Researcher: The binder covers a surface made mostly of loops on UPF0146 protein Msm_0894, from Methanobrevibacter.

The target sequence is MWDDFAEFILTQATENPTRIVEIAVGKFDGVYQYLKRNENIEIIKTDILPNDDEVIKDDITNPNLELYENADIIYSIRPPSELQPHIERLSRKVDGTFIIKPLCNEDLNISSHKVKLKNYKKASFYIL

The starting design, a 71-residue minibinder, is QNNDRRLSPNEMDEIVEDLASYMLELFGDDPDYDFLRDILRRVLYKKGVSDSYFDELYNRIRDKYEEYRQQ

Here is the predicted structure of the unmutated complex.
Amino acid sequence: MWDDFAEFILTQATENPTRIVEIAVGKFDGVYQYLKRNENIEIIKTDILPNDDEVIKDDITNPNLELYENADIIYSIRPPSELQPHIERLSRKVDGTFIIKPLCNEDLNISSHKVKLKNYKKASFYIL
Amino acid sequence: QNNDRRLSPNEMDEIVEDLASYMLELFGDDPDYDFLRDILRRVLYKKGVSDSYFDELYNRIRDKYEEYRQQ
Repeated sequence: MWDDFAEFILTQATENPTRIVEIAVGKFDGVYQYLKRNENIEIIKTDILPNDDEVIKDDITNPNLELYENADIIYSIRPPSELQPHIERLSRKVDGTFIIKPLCNEDLNISSHKVKLKNYKKASFYIL
Repeated sequence: QNNDRRLSPNEMDEIVEDLASYMLELFGDDPDYDFLRDILRRVLYKKGVSDSYFDELYNRIRDKYEEYRQQ
């Protein structure tokens, strides 16, 4: 399933290079590593509590917009429910495609009417 | 709440890979299997799925988590 989720993100990667940000990163990085193998992909990771040197510290409740303004795709895996409204707010401020995969495809804590459930092979997720 | 909904093979695989990677994220090398049992019950409850899936899913999640941990 995780390879299918990463593959979907690659189908959205139409720019050369395509700039991607992963928000709220944890120890599981299988999707990041899948994307990073592609020469056309420039990808960064952000989190409020970085767990390694490659993760840029950023609080999505008060984000540094410079990290996201030129991103073509922004995605987050299992973002905490309290962060989801802030991810939605960021999606209104920048032009990139926002993708959220909540824990076990639970409903998002987002009041927006534009959230769309997408299925791609074995993966299910939301596009803002 | 009926708990009559069936899971497809793809839905089962997605639950397994999602919860296994979540266990890695939360616990690293020091798993809390009581937490896993609790979260799996909640996931099945929210999806309206029979508790008869619990043992198969729990075993598959634990095995996949061990696989991720060794990578």

How do they meet?

Modeller: The binder's first helix runs from the target's Lys122, past Met1 and Arg78, to Phe28. Its second helix lies against the target's Leu103, Cys104 and Glu106. Every structure and outcome here is computed, not measured.

Researcher: What happens with Glu17Arg + Asp18Asn + Phe27Tyr in the first helix?

Modeller: That candidate is predicted to bind much more weakly, with no reliable placement. In the starting design, Glu17 hydrogen-bonds to the target's Met1 and Trp2, Asp18 forms a salt bridge with its Arg78, and Phe27 only grazes its Lys27. Losing both acids may be costly, but the three effects cannot be separated.

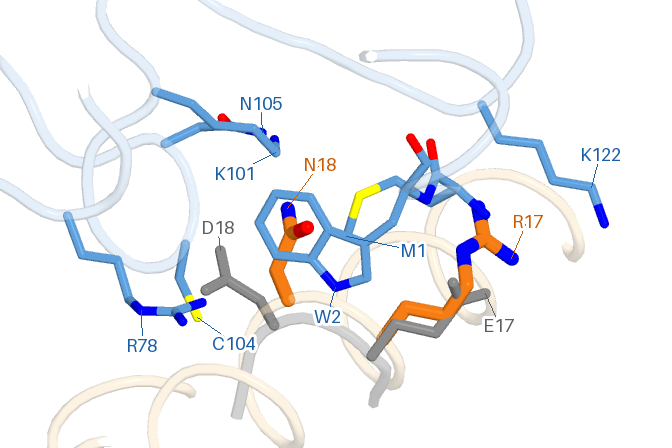
Asp18Asn and Glu17Arg overlaid on the earlier pose near Met1, Trp2 and Arg78, with old side chains gray, new ones orange and target residues blue. In every panel, a dashed line is a polar contact in that particular model; a bond that most other predictions lack is treated as absent in the text.

Researcher: And Asn10Asp, in the same helix?

Modeller: Predicted binding is about the same. Either side chain rests against the target's Lys122, and the added charge brings no salt bridge here. The binder's Ile39 also loses contact with the target's Leu103.

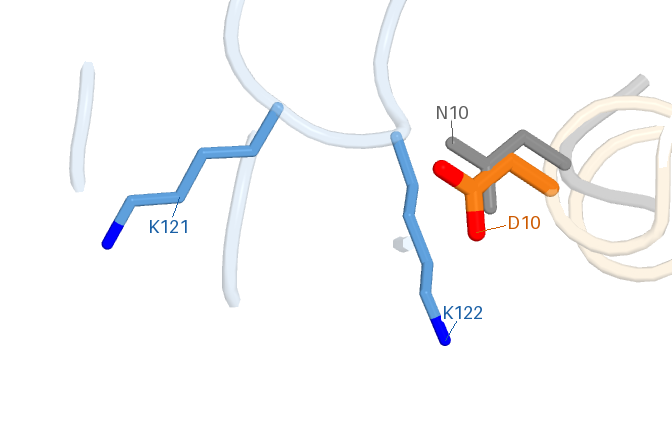
Asn10Asp beside the target's Lys121 and Lys122.

Researcher: What about Met12Gln?

Modeller: It leaves predicted binding essentially unchanged. This first-helix position makes no lasting target contact with either side chain.

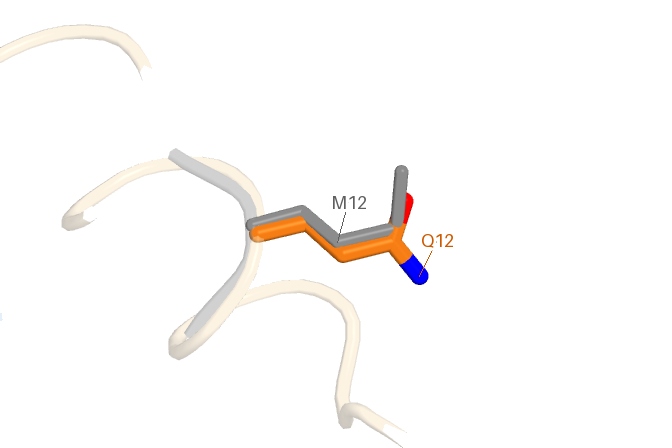
Met12Gln, with no target residue near enough to draw.

Researcher: How does Glu17Arg + Ser21Asp + Lys46Leu fare?

Modeller: It is predicted to bind far more weakly. Arg17 loses the glutamate's hold on the target's Met1 and Trp2, and Leu46, in the second helix, cannot keep the salt bridge to its Glu106. Asp21 pairs with the target's Arg78 but gives up the serine's packing on Phe28. The binder's Glu25 gains backbone hydrogen bonds, while Asn10 and Asp13 release the target's Lys122. The losses seem to outweigh the gains.

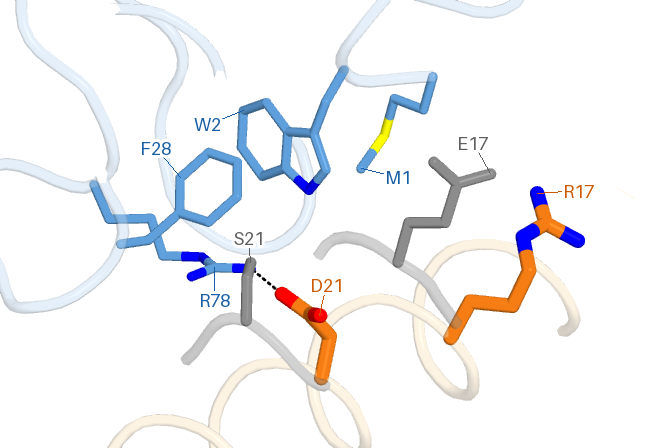
Ser21Asp and Glu17Arg near the target's Met1, Trp2, Phe28 and Arg78.

Researcher: What does Asn10Asp + Glu14Ala do?

Modeller: This candidate is predicted to bind more tightly and replaces the starting design as the running best. Asp10 still lies against the target's Lys122. Ala14 keeps the glutamate's packing on Met1 but drops its bonds to the target's Lys101, Asn105 and Ser124, while the binder's Asp18 gains contact with Met1. Asn10Asp alone makes no difference, which points to the alanine in this pairing, though the contacts do not readily explain the gain.

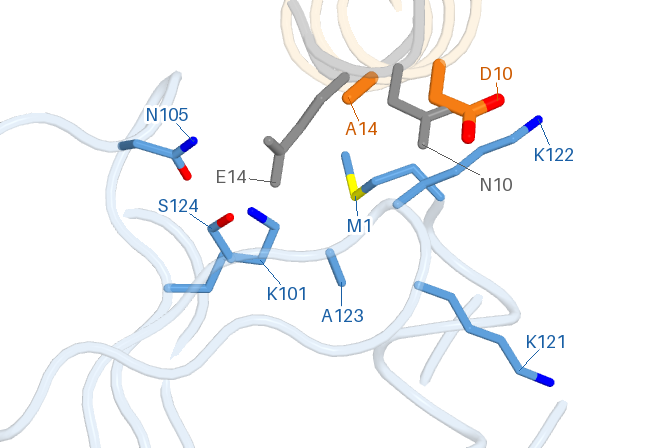
Glu14Ala and Asn10Asp near the target's Met1, Lys101, Asn105 and Lys122.

Researcher: On that design, what about Asp18Tyr + Ser21Tyr + Lys47Arg?

Modeller: Much weaker binding is predicted, and the pose is uncertain. In the running best, Asp18 and Ser21 both bond to the target's Arg78, while Asp18 and the second helix's Lys47 bond to its Cys104 backbone. Two bulky rings may crowd this close-fitting region, though Arg47 could also contribute.

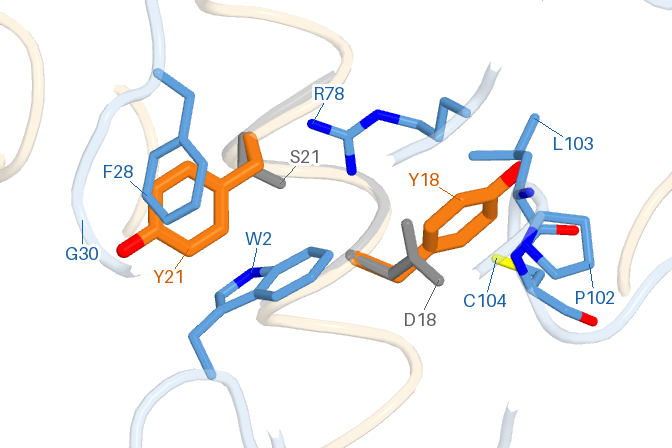
Asp18Tyr and Ser21Tyr overlaid on the earlier pose near the target's Trp2, Phe28, Arg78 and Cys104.

Researcher: And Asp51Pro, in the third helix?

Modeller: The prediction hardly moves. Neither aspartate nor proline stays in contact with the target there.

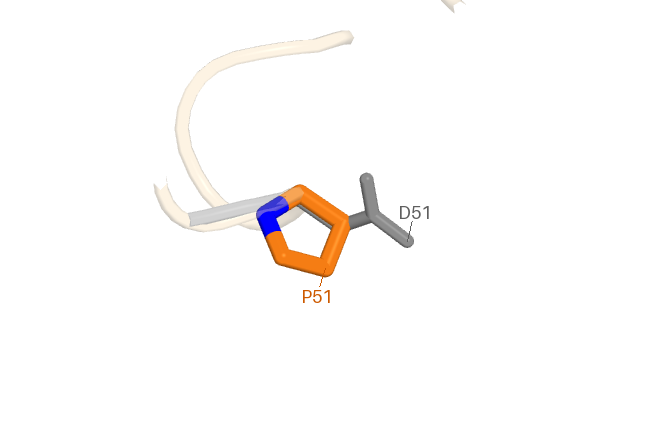
Asp51Pro, with no target residue within drawing range.

Researcher: What comes of Ala14Glu + Ile39Leu?

Modeller: It is predicted to bind about as tightly as the running best, which stays. Glu14 recovers its bonds to the target's Lys101, Asn105 and Ser124. Leu39, in the second helix, only brushes the target's Leu103, where isoleucine packs, and the binder's Asp18 loses contact with Met1. Effects may cancel, so alanine's advantage at 14 is not clear-cut.

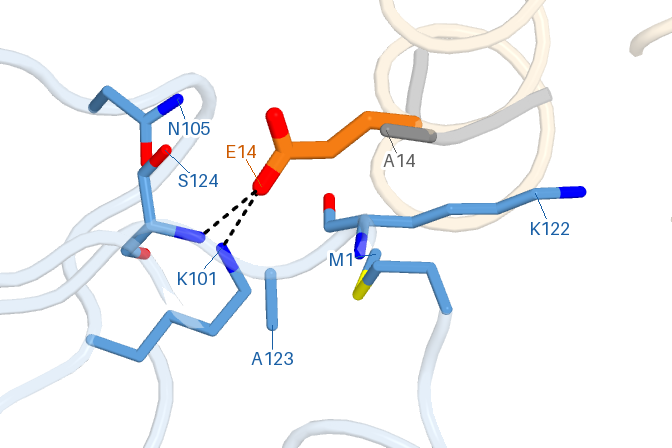
Ala14Glu among the target's Met1, Lys101, Asn105 and Ser124.

Researcher: How about Glu17Asn + Lys46Tyr?

Modeller: The pair is predicted to bind far more weakly, without a dependable pose. Asparagine may be too short to reach the target's Met1 and Trp2 backbone as Glu17 does. Tyrosine also lacks the charge that pairs Lys46 with the target's Glu106.

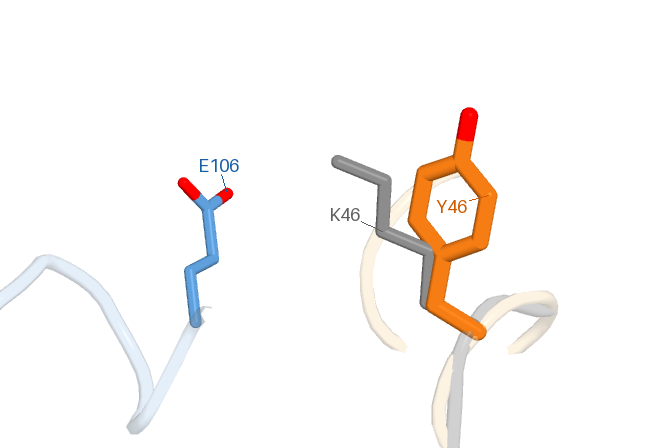
Lys46Tyr overlaid on the earlier pose beside the target's Glu106.

Researcher: What about Met12Gln + Ala20Gly + Arg62Lys?

Modeller: Tighter binding is predicted, and all three carry forward in the running best. Positions 12 and 20 are in the first helix and 62 is in the third. None holds a steady target contact before or after, so the contacts leave this gain unexplained.

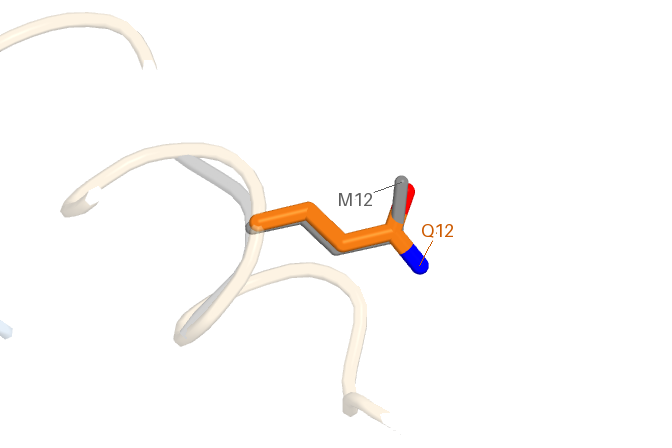
Met12Gln, with no target residue close enough to appear.

Researcher: And Asp18Gly + Ile39Glu?

Modeller: That candidate is predicted to bind much more weakly, in a different pose. Gly18 gives up the aspartate's bonds to the target's Arg78 and Cys104, keeping only glancing contacts. Position 39, just touching the target's Leu103 as isoleucine, now skims Gly26, Lys27 and Arg78 as glutamate. Removing an anchor and adding charge near a hydrophobic residue could each unseat the binder.

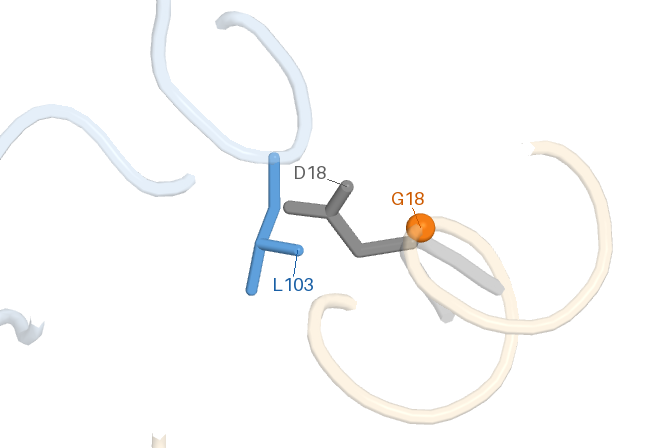
Asp18Gly near the target's Leu103, with the old binder overlaid on the new pose.

Researcher: What does Glu25Asp do in the first helix?

Modeller: It is predicted to bind more tightly and becomes the running best. By this stage Glu25 only packs on the target's Gly26. Asp25 keeps that contact, hydrogen-bonds to the backbone of the target's Lys27 and Phe28, and restores the starting design's salt bridge with Arg78. In this setting, the shorter side chain seems to position its carboxylate better between the loop and the arginine.

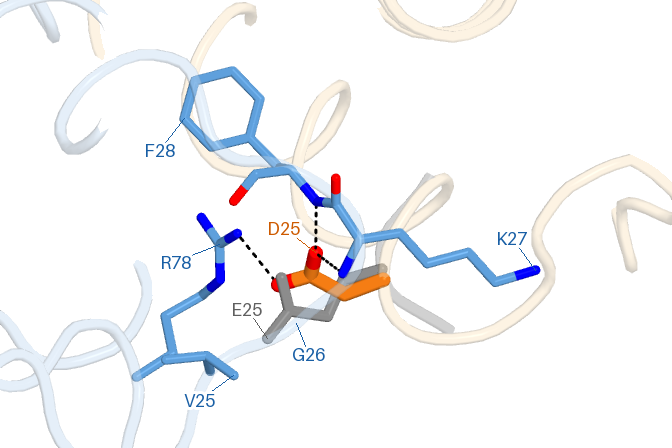
Glu25Asp beside the target's Gly26, Lys27, Phe28 and Arg78.

Researcher: How does Asp13Glu + Glu17Gln + Val43Gly compare?

Modeller: It is predicted to bind far more weakly. Glu13 loses the aspartate's salt bridge with the target's Lys122. In the second helix, Gly43 loses the valine's packing on the target's Cys104, and Ile39 leaves Leu103. Gln17 keeps the glutamate's contacts, so the other two replacements look more suspect, although the missing charge could matter.

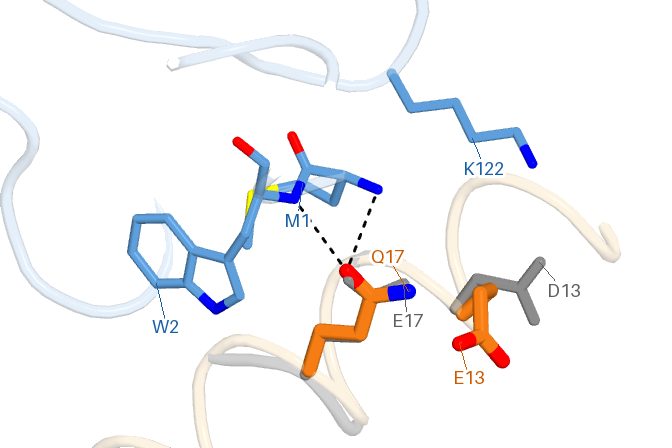
Glu17Gln and Asp13Glu near the target's Met1, Trp2 and Lys122.

Researcher: And Lys46Asp?

Modeller: Predicted binding stays about level, so the lysine remains. It now scarcely reaches the target's Glu106, and aspartate makes no lasting contact. That may be why reversing the charge is tolerated.

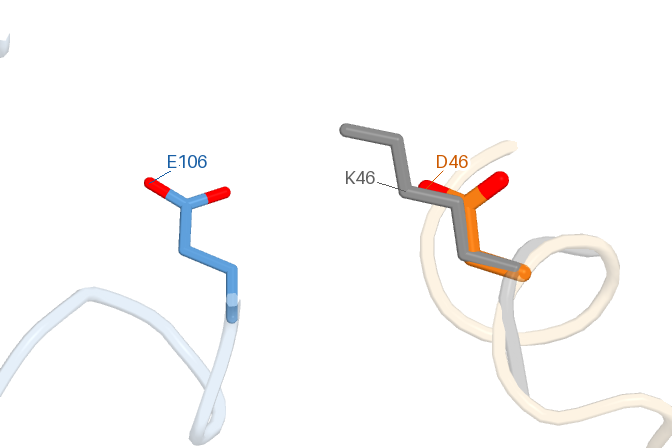
Lys46Asp near the target's Glu106.

Researcher: What about Asp18Asn + Leu24Ile + Ile39Val?

Modeller: This candidate is predicted to bind much more weakly, and its placement is unresolved. Asparagine resembles Asp18 in shape but cannot form a salt bridge with the target's Arg78. The other replacements reshape the first helix's Leu24, which lies on the target's Lys27 and Phe28, and trim Ile39, which lies on its Leu103. The lost charge is a plausible cause, but it is not isolated.

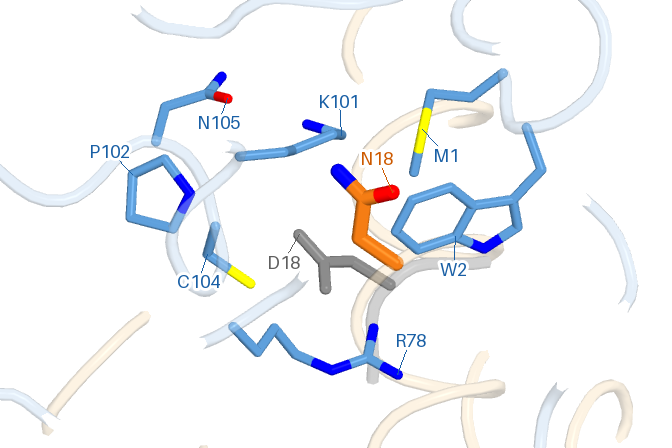
Asp18Asn overlaid on the earlier pose near the target's Met1, Arg78 and Cys104.

Researcher: And Ser21Val + Asp25Val?

Modeller: Far weaker binding is predicted, with no trustworthy pose. Valine side chains cannot supply the bonds that Ser21 makes to the target's Trp2 and Arg78, or those from Asp25 to Arg78 and the Lys27 and Phe28 backbone. These polar groups may be left without partners.

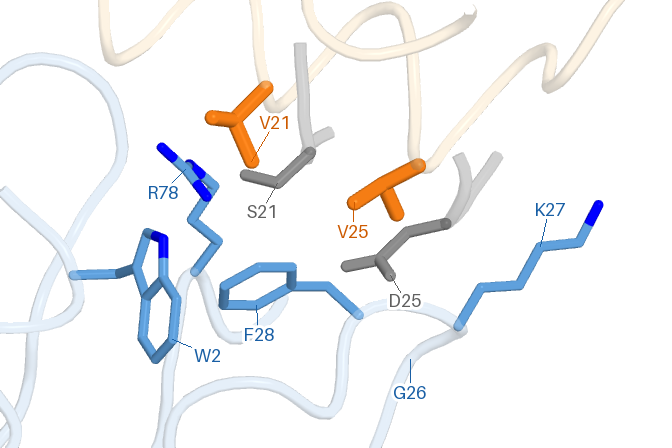
Asp25Val and Ser21Val overlaid on the earlier pose near the target's Trp2, Lys27, Phe28 and Arg78.

Researcher: Which design is best overall?

Modeller: The one carrying Asn10Asp + Met12Gln + Glu14Ala + Ala20Gly + Glu25Asp + Arg62Lys. It is predicted to bind far more tightly than the starting design, with a confidently modelled interface.

Its sequence is QNNDRRLSPDEQDAIVEDLGSYMLDLFGDDPDYDFLRDILRRVLYKKGVSDSYFDELYNRIKDKYEEYRQQ

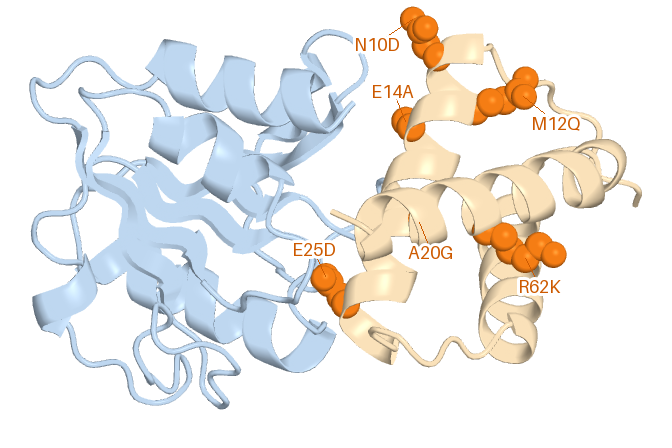
The whole final complex, with the target pale blue, the binder pale orange and side chains that differ from the start as orange spheres.

Researcher: So what does this target want from a binder?

Modeller: The predictions favor small polar side chains around the target's Arg78: the binder's Asp18, Ser21 and Asp25, which also bond to its Cys104, Trp2 and Lys27–Phe28 backbone, respectively. Further along, Glu17 holds the target's first two residues, and Asp10 and Asp13 pair with its Lys122. Alanine suffices at binder position 14.

Hydrophobic packing surrounds these bonds. The binder's Leu19 and Val43 meet the target's Cys104, Tyr22 and Ile39 meet Leu103, and Leu24 and Tyr68 meet Phe28. The binder's Lys47 adds a hydrogen bond to the Cys104 backbone, while positions 12, 46 and 51 tolerate the single replacements tried.

The predictions argue against removing the acid at 17 or 18, replacing Ser21, or putting valine at 25 or glycine at 43. Each warning comes from combined replacements, so the case for any one is less certain than the single-change support for aspartate at 25.